# Substitutions in a minibinder against phage regulatory protein CII

The starting design is a 64-residue minibinder that lays one strand along its target, phage regulatory protein CII (CP76) from Pseudomonadota, with a loop and a helix also touching the surface.

Target sequence: MRIKDLSFYQRKAAMADLIERVGGPTRAGQLLTVTQQLMSRVKDRDDPTMLTLDGKLALELECGEPVVTRVEAELLGFRLEPIARPVAEPDGTPFDAHAAVMAEVADLCRSFSRSVADGKYSRTDAVTVGRDLAELRRSIERFDRVHAAILAGVSA

Starting binder: SVKKIEEKDYGVRITLKSGKILEVRYDYQVYLYNKDGDAVLESYYDENLSISEGARDAIERFSQ

Co-folded model of the target and the binder:
């Protein structure tokens, strides 16, 4: 068995999940113009049959979830981040996003300075600063999304 | 179910009556092209099989 290593079973499981997310083996077969029986072979963890790169991508595009791609990225020690998303509120311009990051940095600096003013860093201080850290992280993620949209040719 | 078998540098190319194409390789890989010409599935045959036996195995597994 040349390809039945640890990653083989993880990739097979991801492909089975992908087939179910598009609506099951009959629907997946219709999308790829093959029989549902062949899709069932992909779902069978002991069958060596897999989706090709093109077949996997086609199904992932259909369901809108990078199911197999995410598993492969995690096997390599990476995490996926969406480049673009439909949002109820816009992420803003690059200038707006940058300004938001700078504002959150200022908030973090202020709250940390206040928290250590008495020479102690209490649990209450850690909760407060942790809240500001989370907001900073979200603002950085917002700026990343605006930047990624520009690189992909989607107007911000 | 087989319409045509062609020898190629990589192995054999099998055209099924359904319009699907099987690409059976000397390095034990198998690819399935749907009738639209897209390579959508890949597999392998047992390393102990000859390419003739591998081709027969692939036809049995993928003719449906």
């Amino acid at each position: 068995m040349r390809i039945k290593d640890l990653s083989f079973y993880q990739r097979k499981a991801a492909m089975a999940d992908l087939i179910e997310r598009v609506g099951g083996p009959t629907r997946a077969g219709q999308l790829l113009t093959v029989t549902q029986q062949l899709m069932s072979r992909v779902k069978d963890r002991d069958d060596p049959t897999m989706l090709t790169l093109d077949g996997k991508l086609a199904l992932e595009l259909e369901c809108g979830e990078p199911v197999v791609t995410r598993v492969e990225a995690e096997l390599l020690g990476f995490r996926l981040e969406p480049i673009a998303r439909p949002v109820a509120e816009p992420d803003g311009t690059p200038f707006d996003a940058h300004a938001a990051v700078m504002a959150e940095v200022a908030d973090l600096c202020r709250s940390f300075s206040r928290s250590v003013a008495d020479g102690k860093y209490s649990r209450t201080d850690a909760v407060t600063v942790g809240r500001d850290l989370a907001e900073l992280r979200r603002s950085i993620e917002r700026f990343d999304r605006v930047h990624a949209a520009i690189l992909a040719g989607v107007s911000a | 179910s087989v319409k045509k078998i062609e020898e190629k540098d990589y192995g054999v190319r099998i055209t099924l009556k359904s319009g699907k194409i099987l690409e059976v390789r000397y390095d034990y890989q198998v690819y399935l092209y749907n009738k639209d010409g897209d390579a959508v599935l890949e597999s392998y045959y047992d390393e102990n099989l000859s390419i003739s036996e591998g081709a027969r195995d692939a036809i049995e597994r993928f003719s449906q």

On that strand, binder Val40 and Glu42 pair through backbone hydrogen bonds with target Thr52 and Met50. Between them, Leu41 nestles against target Leu38, Met39, Thr49 and Leu51. The binder loop from Asn34 to Asp36 meets target Thr33. From the binder helix, Arg61 reaches target Arg41, and Phe62 covers target Leu38 and Thr49.

All structures and binding changes here are computed, not measured. Each trial modifies the best design so far, called the baseline.

## Trial 1: K20N

With K20N, predicted affinity is higher. Binder Lys20, on a strand at the interface's fringe, grazes target Leu38, whereas the shorter, neutral asparagine brushes target Thr33. Binder Ser43 also loses its hydrogen bond to target Thr49. These contacts do not explain the gain. K20N joins the baseline.

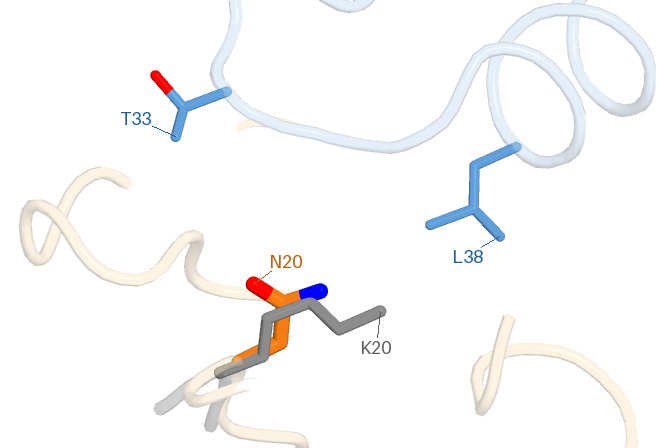
K20N near target Thr33 and Leu38, with the old side chain gray, the new one orange and target residues blue. Throughout, dashed lines are the polar contacts of just the one model drawn; the text follows the consensus of the predictions, so the two can differ.

## Trial 2: D36K+A39S

D36K+A39S is expected to be a stronger binder. In the binder loop, Asp36 hydrogen-bonds to target Thr33, while lysine rests its long side chain against it. Binder position 39 keeps its backbone hydrogen bond to target Thr52. Removing a negative charge may help, but neither substitution is tested alone. Both are carried forward.

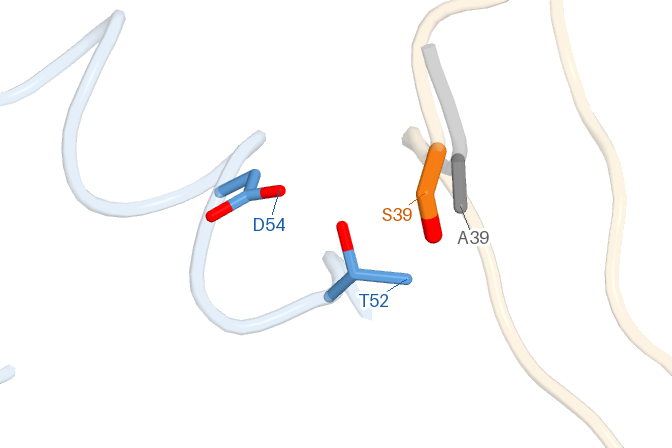
A39S beside target Thr52 and Asp54.

## Trial 3: K36R+E47L

Predicted affinity is much lower with K36R+E47L. In the baseline, binder Lys36 touches target Thr33, and binder Glu47, in another loop, has no consistent partner. The variant has no reliable docking position, so it is unclear whether arginine's broader tip or the hydrophobic leucine is responsible.

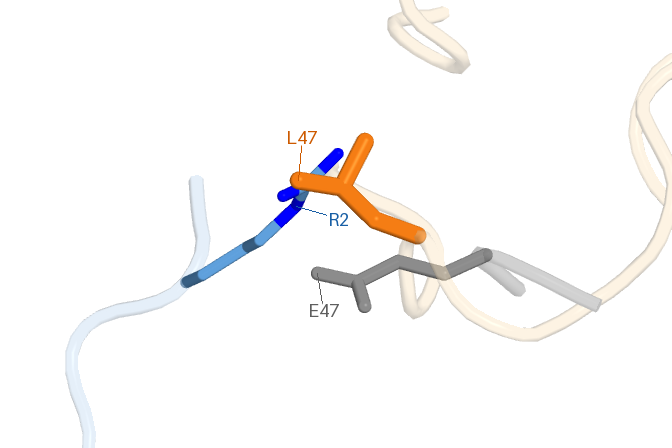
E47L superimposed on the baseline, with target Arg2.

## Trial 4: S39D+L41Y

S39D+L41Y is expected to be a much weaker binder, and its placement is uncertain. Tyrosine may be too bulky for the hydrophobic patch that binder Leu41 occupies around target Leu38 and Leu51. Aspartate could also contribute, adding charge where the binder backbone bonds to target Thr52.

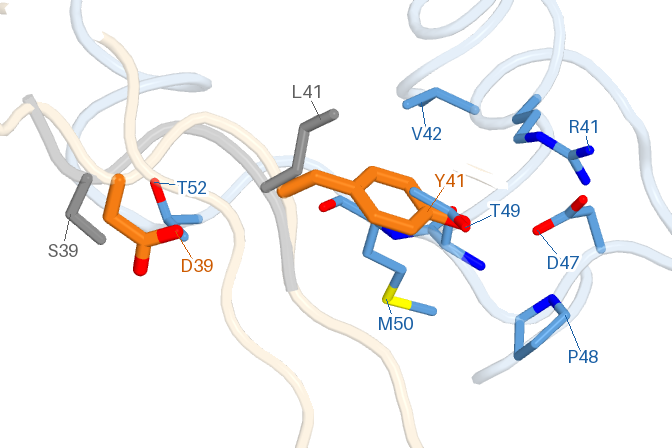
S39D+L41Y superimposed on the baseline, with target Val42, Thr49, Met50 and Thr52.

## Trial 5: K36D+F62L

For K36D+F62L, predicted affinity is far lower. The pair restores an acid beside target Thr33 and shrinks the binder helix residue covering target Leu38 and Thr49. No dependable complex emerges, and this trial cannot separate the effects.

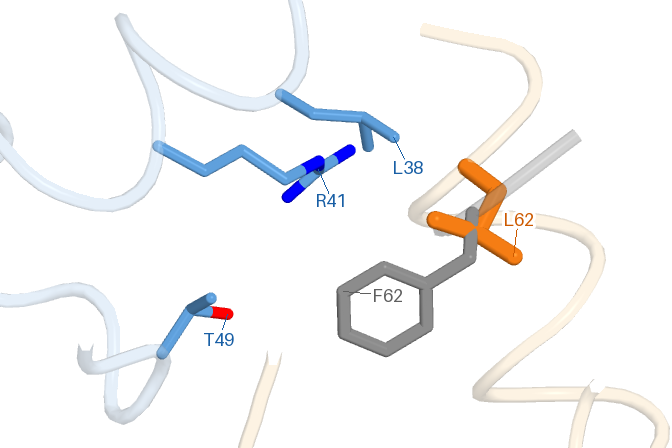
F62L superimposed on the baseline, with target Leu38, Arg41 and Thr49.

## Trial 6: F62L

F62L alone is expected to be a much weaker binder. Its new contacts cannot be assigned with confidence. Leucine is hydrophobic but lacks phenylalanine's broad face, so this particular baseline may depend on the ring to fill the space over target Leu38 and Thr49.

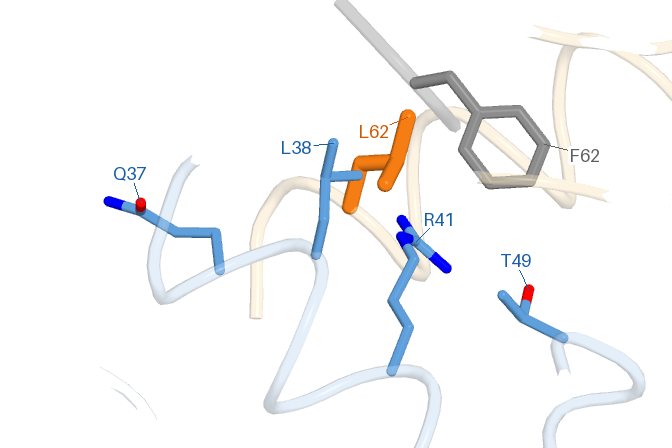
F62L superimposed on the baseline, with target Gln37, Leu38, Arg41 and Thr49.

## Trial 7: S39P+S43Y

S39P+S43Y leaves predicted affinity about the same. Binder Pro39 preserves the backbone hydrogen bond to target Thr52. On the strand, Ser43 touches target Thr49, whereas tyrosine reaches target Pro48.

Binder Tyr31 now meets target Thr52, and binder Arg61 gains a salt bridge to target Asp47 while approaching the positive charge of target Arg41. Binder Tyr44 and Gln64 lose contact with target Pro48 and Gln37, respectively. Gains and losses may cancel, and the baseline stays.

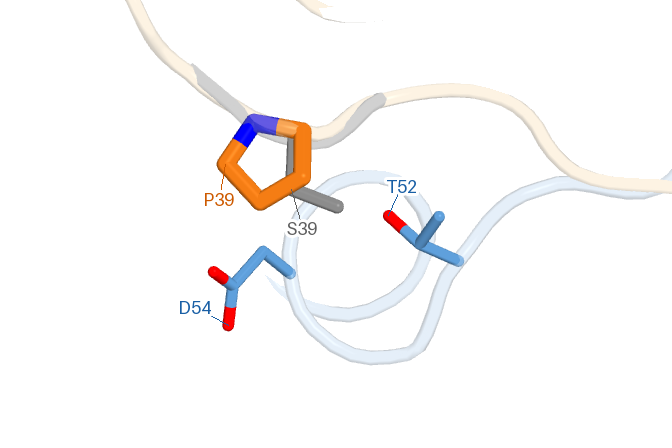
S39P beside target Thr52 and Asp54.

## Trial 8: K36E+Y44F

Predicted affinity is lower for K36E+Y44F. Binder Glu36 keeps lysine's contact with target Thr33 and adds a hydrogen bond, while binder Phe44 lies against target Pro48 as tyrosine does. An extra hydrogen bond need not pay, perhaps because drawing a carboxylate away from water is costly.

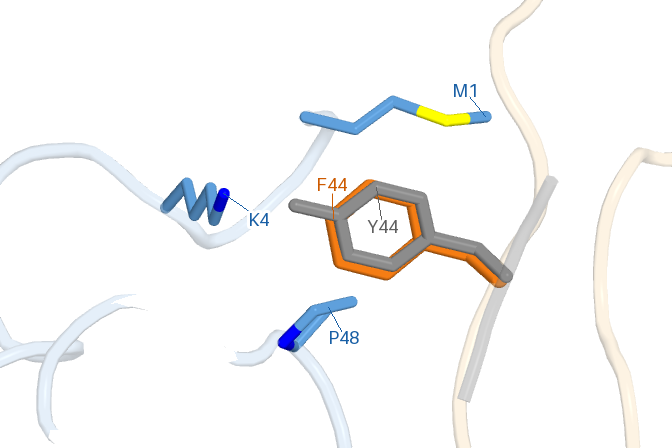
Y44F with target Met1, Lys4 and Pro48.

## Trial 9: E42F+S43L

E42F+S43L is expected to be a far weaker binder. In the baseline, these strand positions engage target Thr49, Met50 and Thr52, but neither hydrophobic replacement holds a consistent contact. The binder shifts, and its Tyr44, Arg61 and Gln64 lose packing too. Larger nonpolar groups here may disturb the strand's fit.

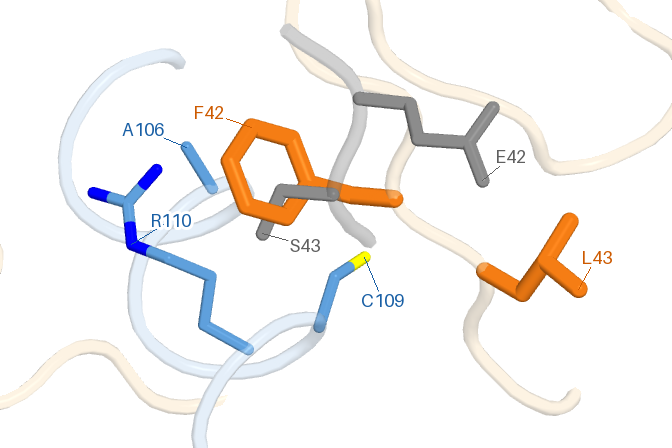
E42F+S43L with the two binders superimposed, alongside target Ala106, Cys109 and Arg110.

## Trial 10: V40L+Y44F

With V40L+Y44F, predicted affinity is much lower, and no trustworthy arrangement is found. Binder Val40 normally touches target Leu32 and pairs with target Thr52, while binder Tyr44 meets target Pro48. Valine branches next to the backbone, which suits strands, so leucine may support the pairing less well.

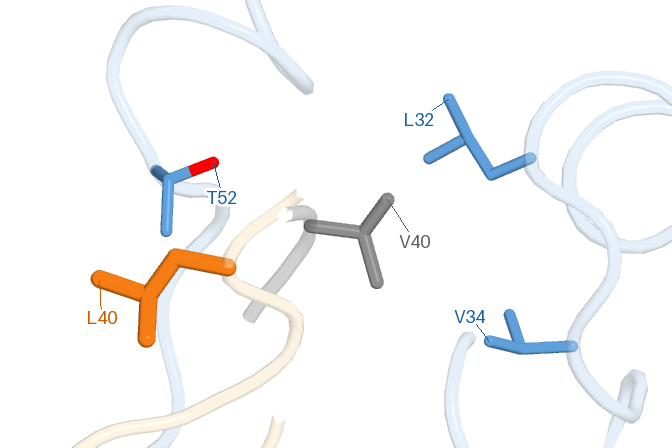
V40L superimposed on the baseline, with target Leu32, Val34 and Thr52.

## Trial 11: Y28D

Y28D is expected to be a much weaker binder. Binder Tyr28, on another strand, has no lasting target contact, yet the variant cannot be placed reliably. The contacts offer no explanation, although exchanging an aromatic ring for a small acid might destabilize the binder's fold.

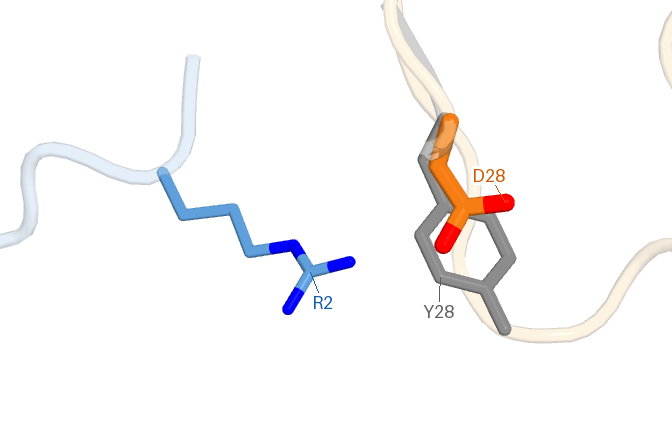
Y28D superimposed on the baseline, with target Arg2.

## Trial 12: L41I

L41I gives lower predicted affinity. Binder Leu41 touches target Leu38, Met39, Thr49 and Leu51, but isoleucine retains only Met39. The side chains are equal in size and differ in branching, which suggests that this patch selects for shape as well as hydrophobicity.

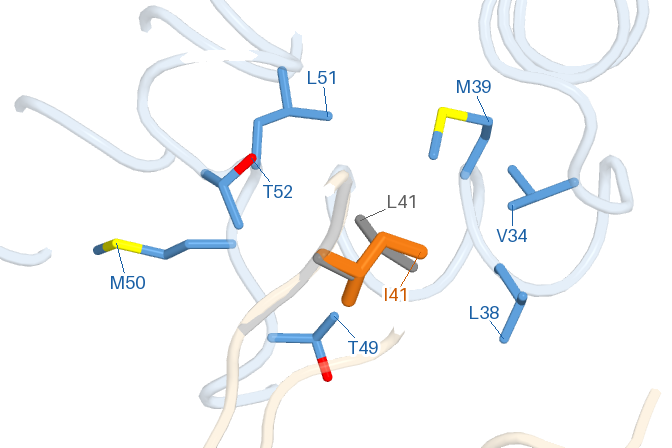
L41I among target Leu38, Met39, Thr49 and Leu51.

## Trial 13: E42Y+E47L

Predicted affinity is far lower with E42Y+E47L, and the new contacts are uncertain. Binder Glu42 lies along target Met50 and Thr52, where a rigid ring may fit poorly. However, the loop substitution E47L also appears in trial 3 and could share the blame.

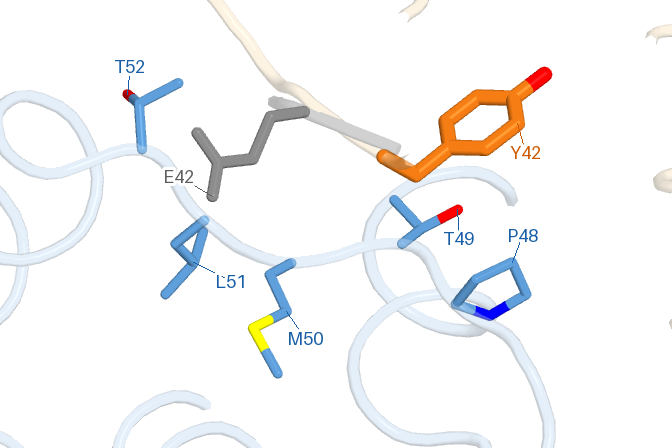
E42Y superimposed on the baseline, with target Pro48 through Thr52.

## Trial 14: Y44F

With Y44F alone, predicted affinity is essentially unchanged. Without its hydroxyl, the binder ring still touches target Pro48 and also meets target Arg2 and Lys4. Binder Ser43 regains its hydrogen bond to target Thr49. The substitution is not kept, but its neutrality points to K36E and V40L as the likelier liabilities in trials 8 and 10.

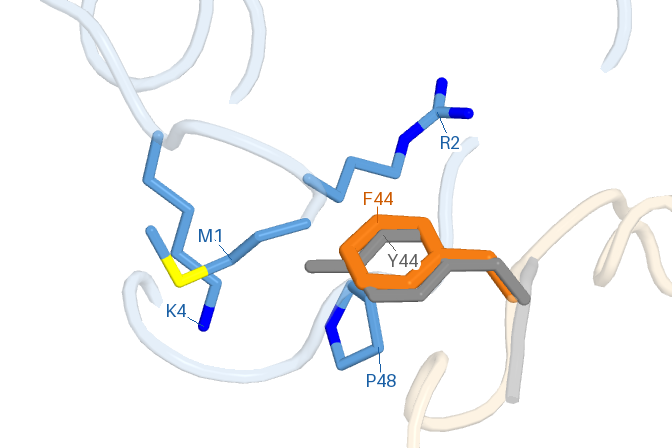
Y44F with target Met1, Arg2, Lys4 and Pro48.

## Trial 15: K35L+L41R

K35L+L41R is expected to be a far weaker binder, with no convincing bound arrangement. Arginine would push a charge into the hydrophobic target patch that holds binder Leu41, a plausible cause. Replacing binder Lys35, which leans on target Thr33, may also matter.

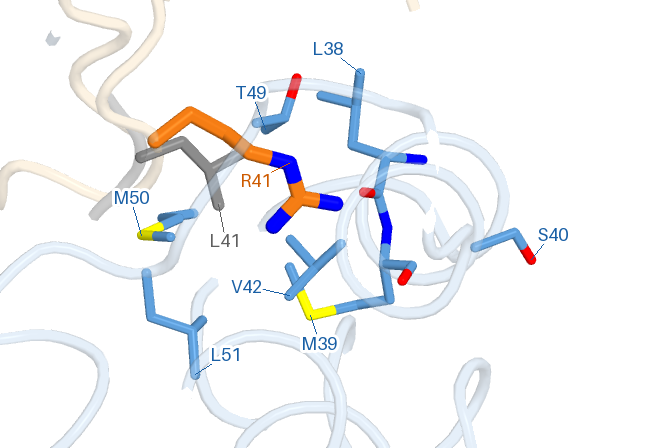
L41R superimposed on the baseline, with target Leu38, Met39, Thr49 and Leu51.

## Trial 16: S43Y+F62L

Predicted affinity is higher with S43Y+F62L. Binder position 43 exchanges target Thr49 for Pro48, and position 62 keeps target Leu38 but releases Thr49. Binder Arg61 gains contact with target Pro48 and a salt bridge to target Asp47, despite nearing the like charge of target Arg41. Binder Glu42 and Tyr44 lose packing against target Met50 and Pro48, respectively.

F62L alone is strongly unfavorable, so its effect depends on position 43. Perhaps the smaller leucine makes room for tyrosine, which in turn compensates for the missing ring. Both substitutions enter the baseline.

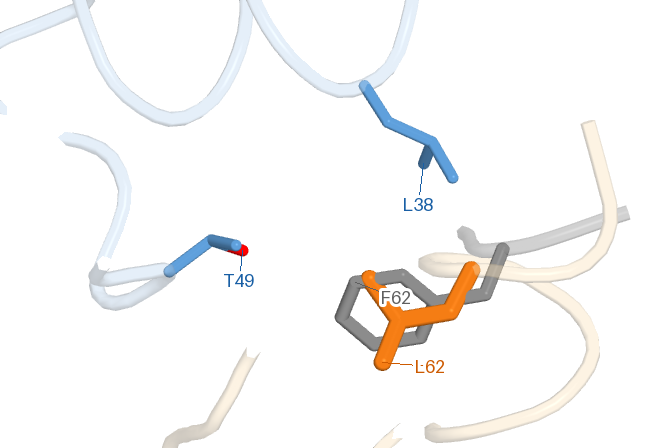
F62L beside target Leu38 and Thr49.

## Trial 17: K36M+L62Y

K36M+L62Y is expected to be a weaker binder. Binder Met36 preserves the contact with target Thr33. Binder Tyr62 keeps target Leu38 and adds target Arg41 and Thr49, hydrogen-bonding to the latter. These richer contacts do not explain the decline; crowding near binder Tyr43 or losing lysine's charge might.

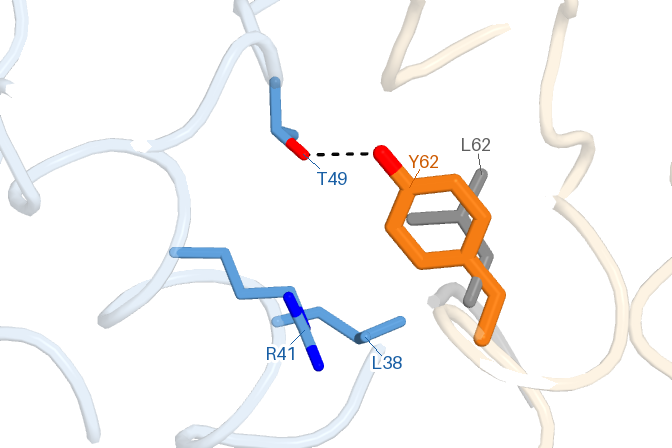
L62Y with target Leu38, Arg41 and Thr49.

## Trial 18: V40I+R61H

For V40I+R61H, predicted affinity is lower. Binder Ile40 retains valine's contacts and also reaches target Val34. Binder His61 hydrogen-bonds to target Asp47 and Thr49, but gives up arginine's salt bridge and its packing against target Arg41. Those losses may outweigh the relief of charge repulsion, though isoleucine's role is not isolated.

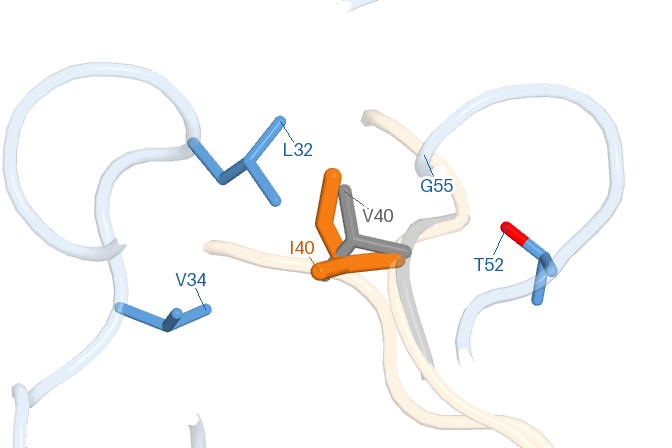
V40I among target Leu32, Val34, Thr52 and Gly55.

## Trial 19: E42K+Y43K

E42K+Y43K is expected to be a much weaker binder, and where it sits is unresolved. Binder Glu42 and Tyr43 normally lie against target Thr52 and Pro48. Adjacent lysines remove the ring and make the strand more positive, possibly repelling target Arg41 or binder Arg61. The baseline stands.

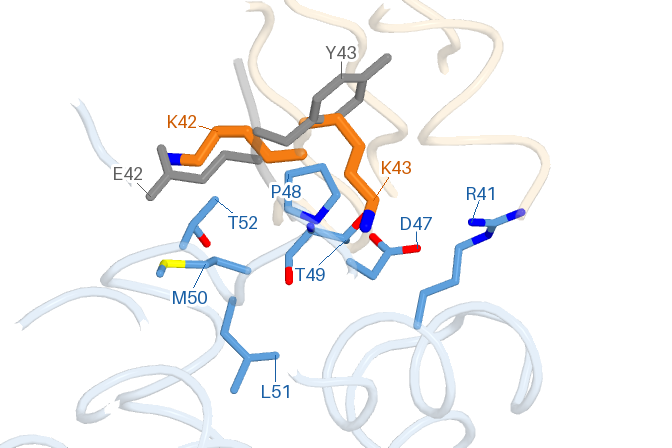
E42K+Y43K superimposed on the baseline, with target Arg41 and Asp47 through Thr52.

## The final design

The best design comes from trial 16 and carries K20N+D36K+A39S+S43Y+F62L. It is expected to be a much stronger binder than the start, and its interface is predicted with confidence.

Final binder: SVKKIEEKDYGVRITLKSGNILEVRYDYQVYLYNKKGDSVLEYYYDENLSISEGARDAIERLSQ

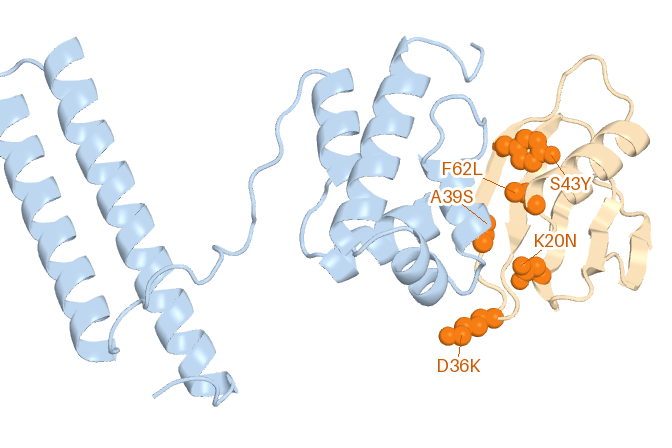
The whole final complex, with the target pale blue, the binder pale orange and substituted side chains as orange spheres.

## What this target wants from a binder

The predictions favor a strand whose backbone pairs with target Met50 and Thr52. Binder Val40 and Glu42 provide that pairing, and between them Leu41 fits the hydrophobic patch better than isoleucine. Beside target Thr33, the favored binder loop carries Asn34, Lys35 and Lys36, with an acid at position 36 apparently less suitable.

Binder positions 43 and 62 are best chosen together, with tyrosine against target Pro48 and leucine against target Leu38. Nearby, binder Arg61 supplies a long, positive side chain for target Asp47.

The predictions disfavor binder Leu62 alongside Ser43, and aspartate in place of binder Tyr28. On the less direct evidence of paired substitutions, they also argue against leucine at binder position 40, tyrosine or arginine at 41, and aromatic rings or lysine at 42.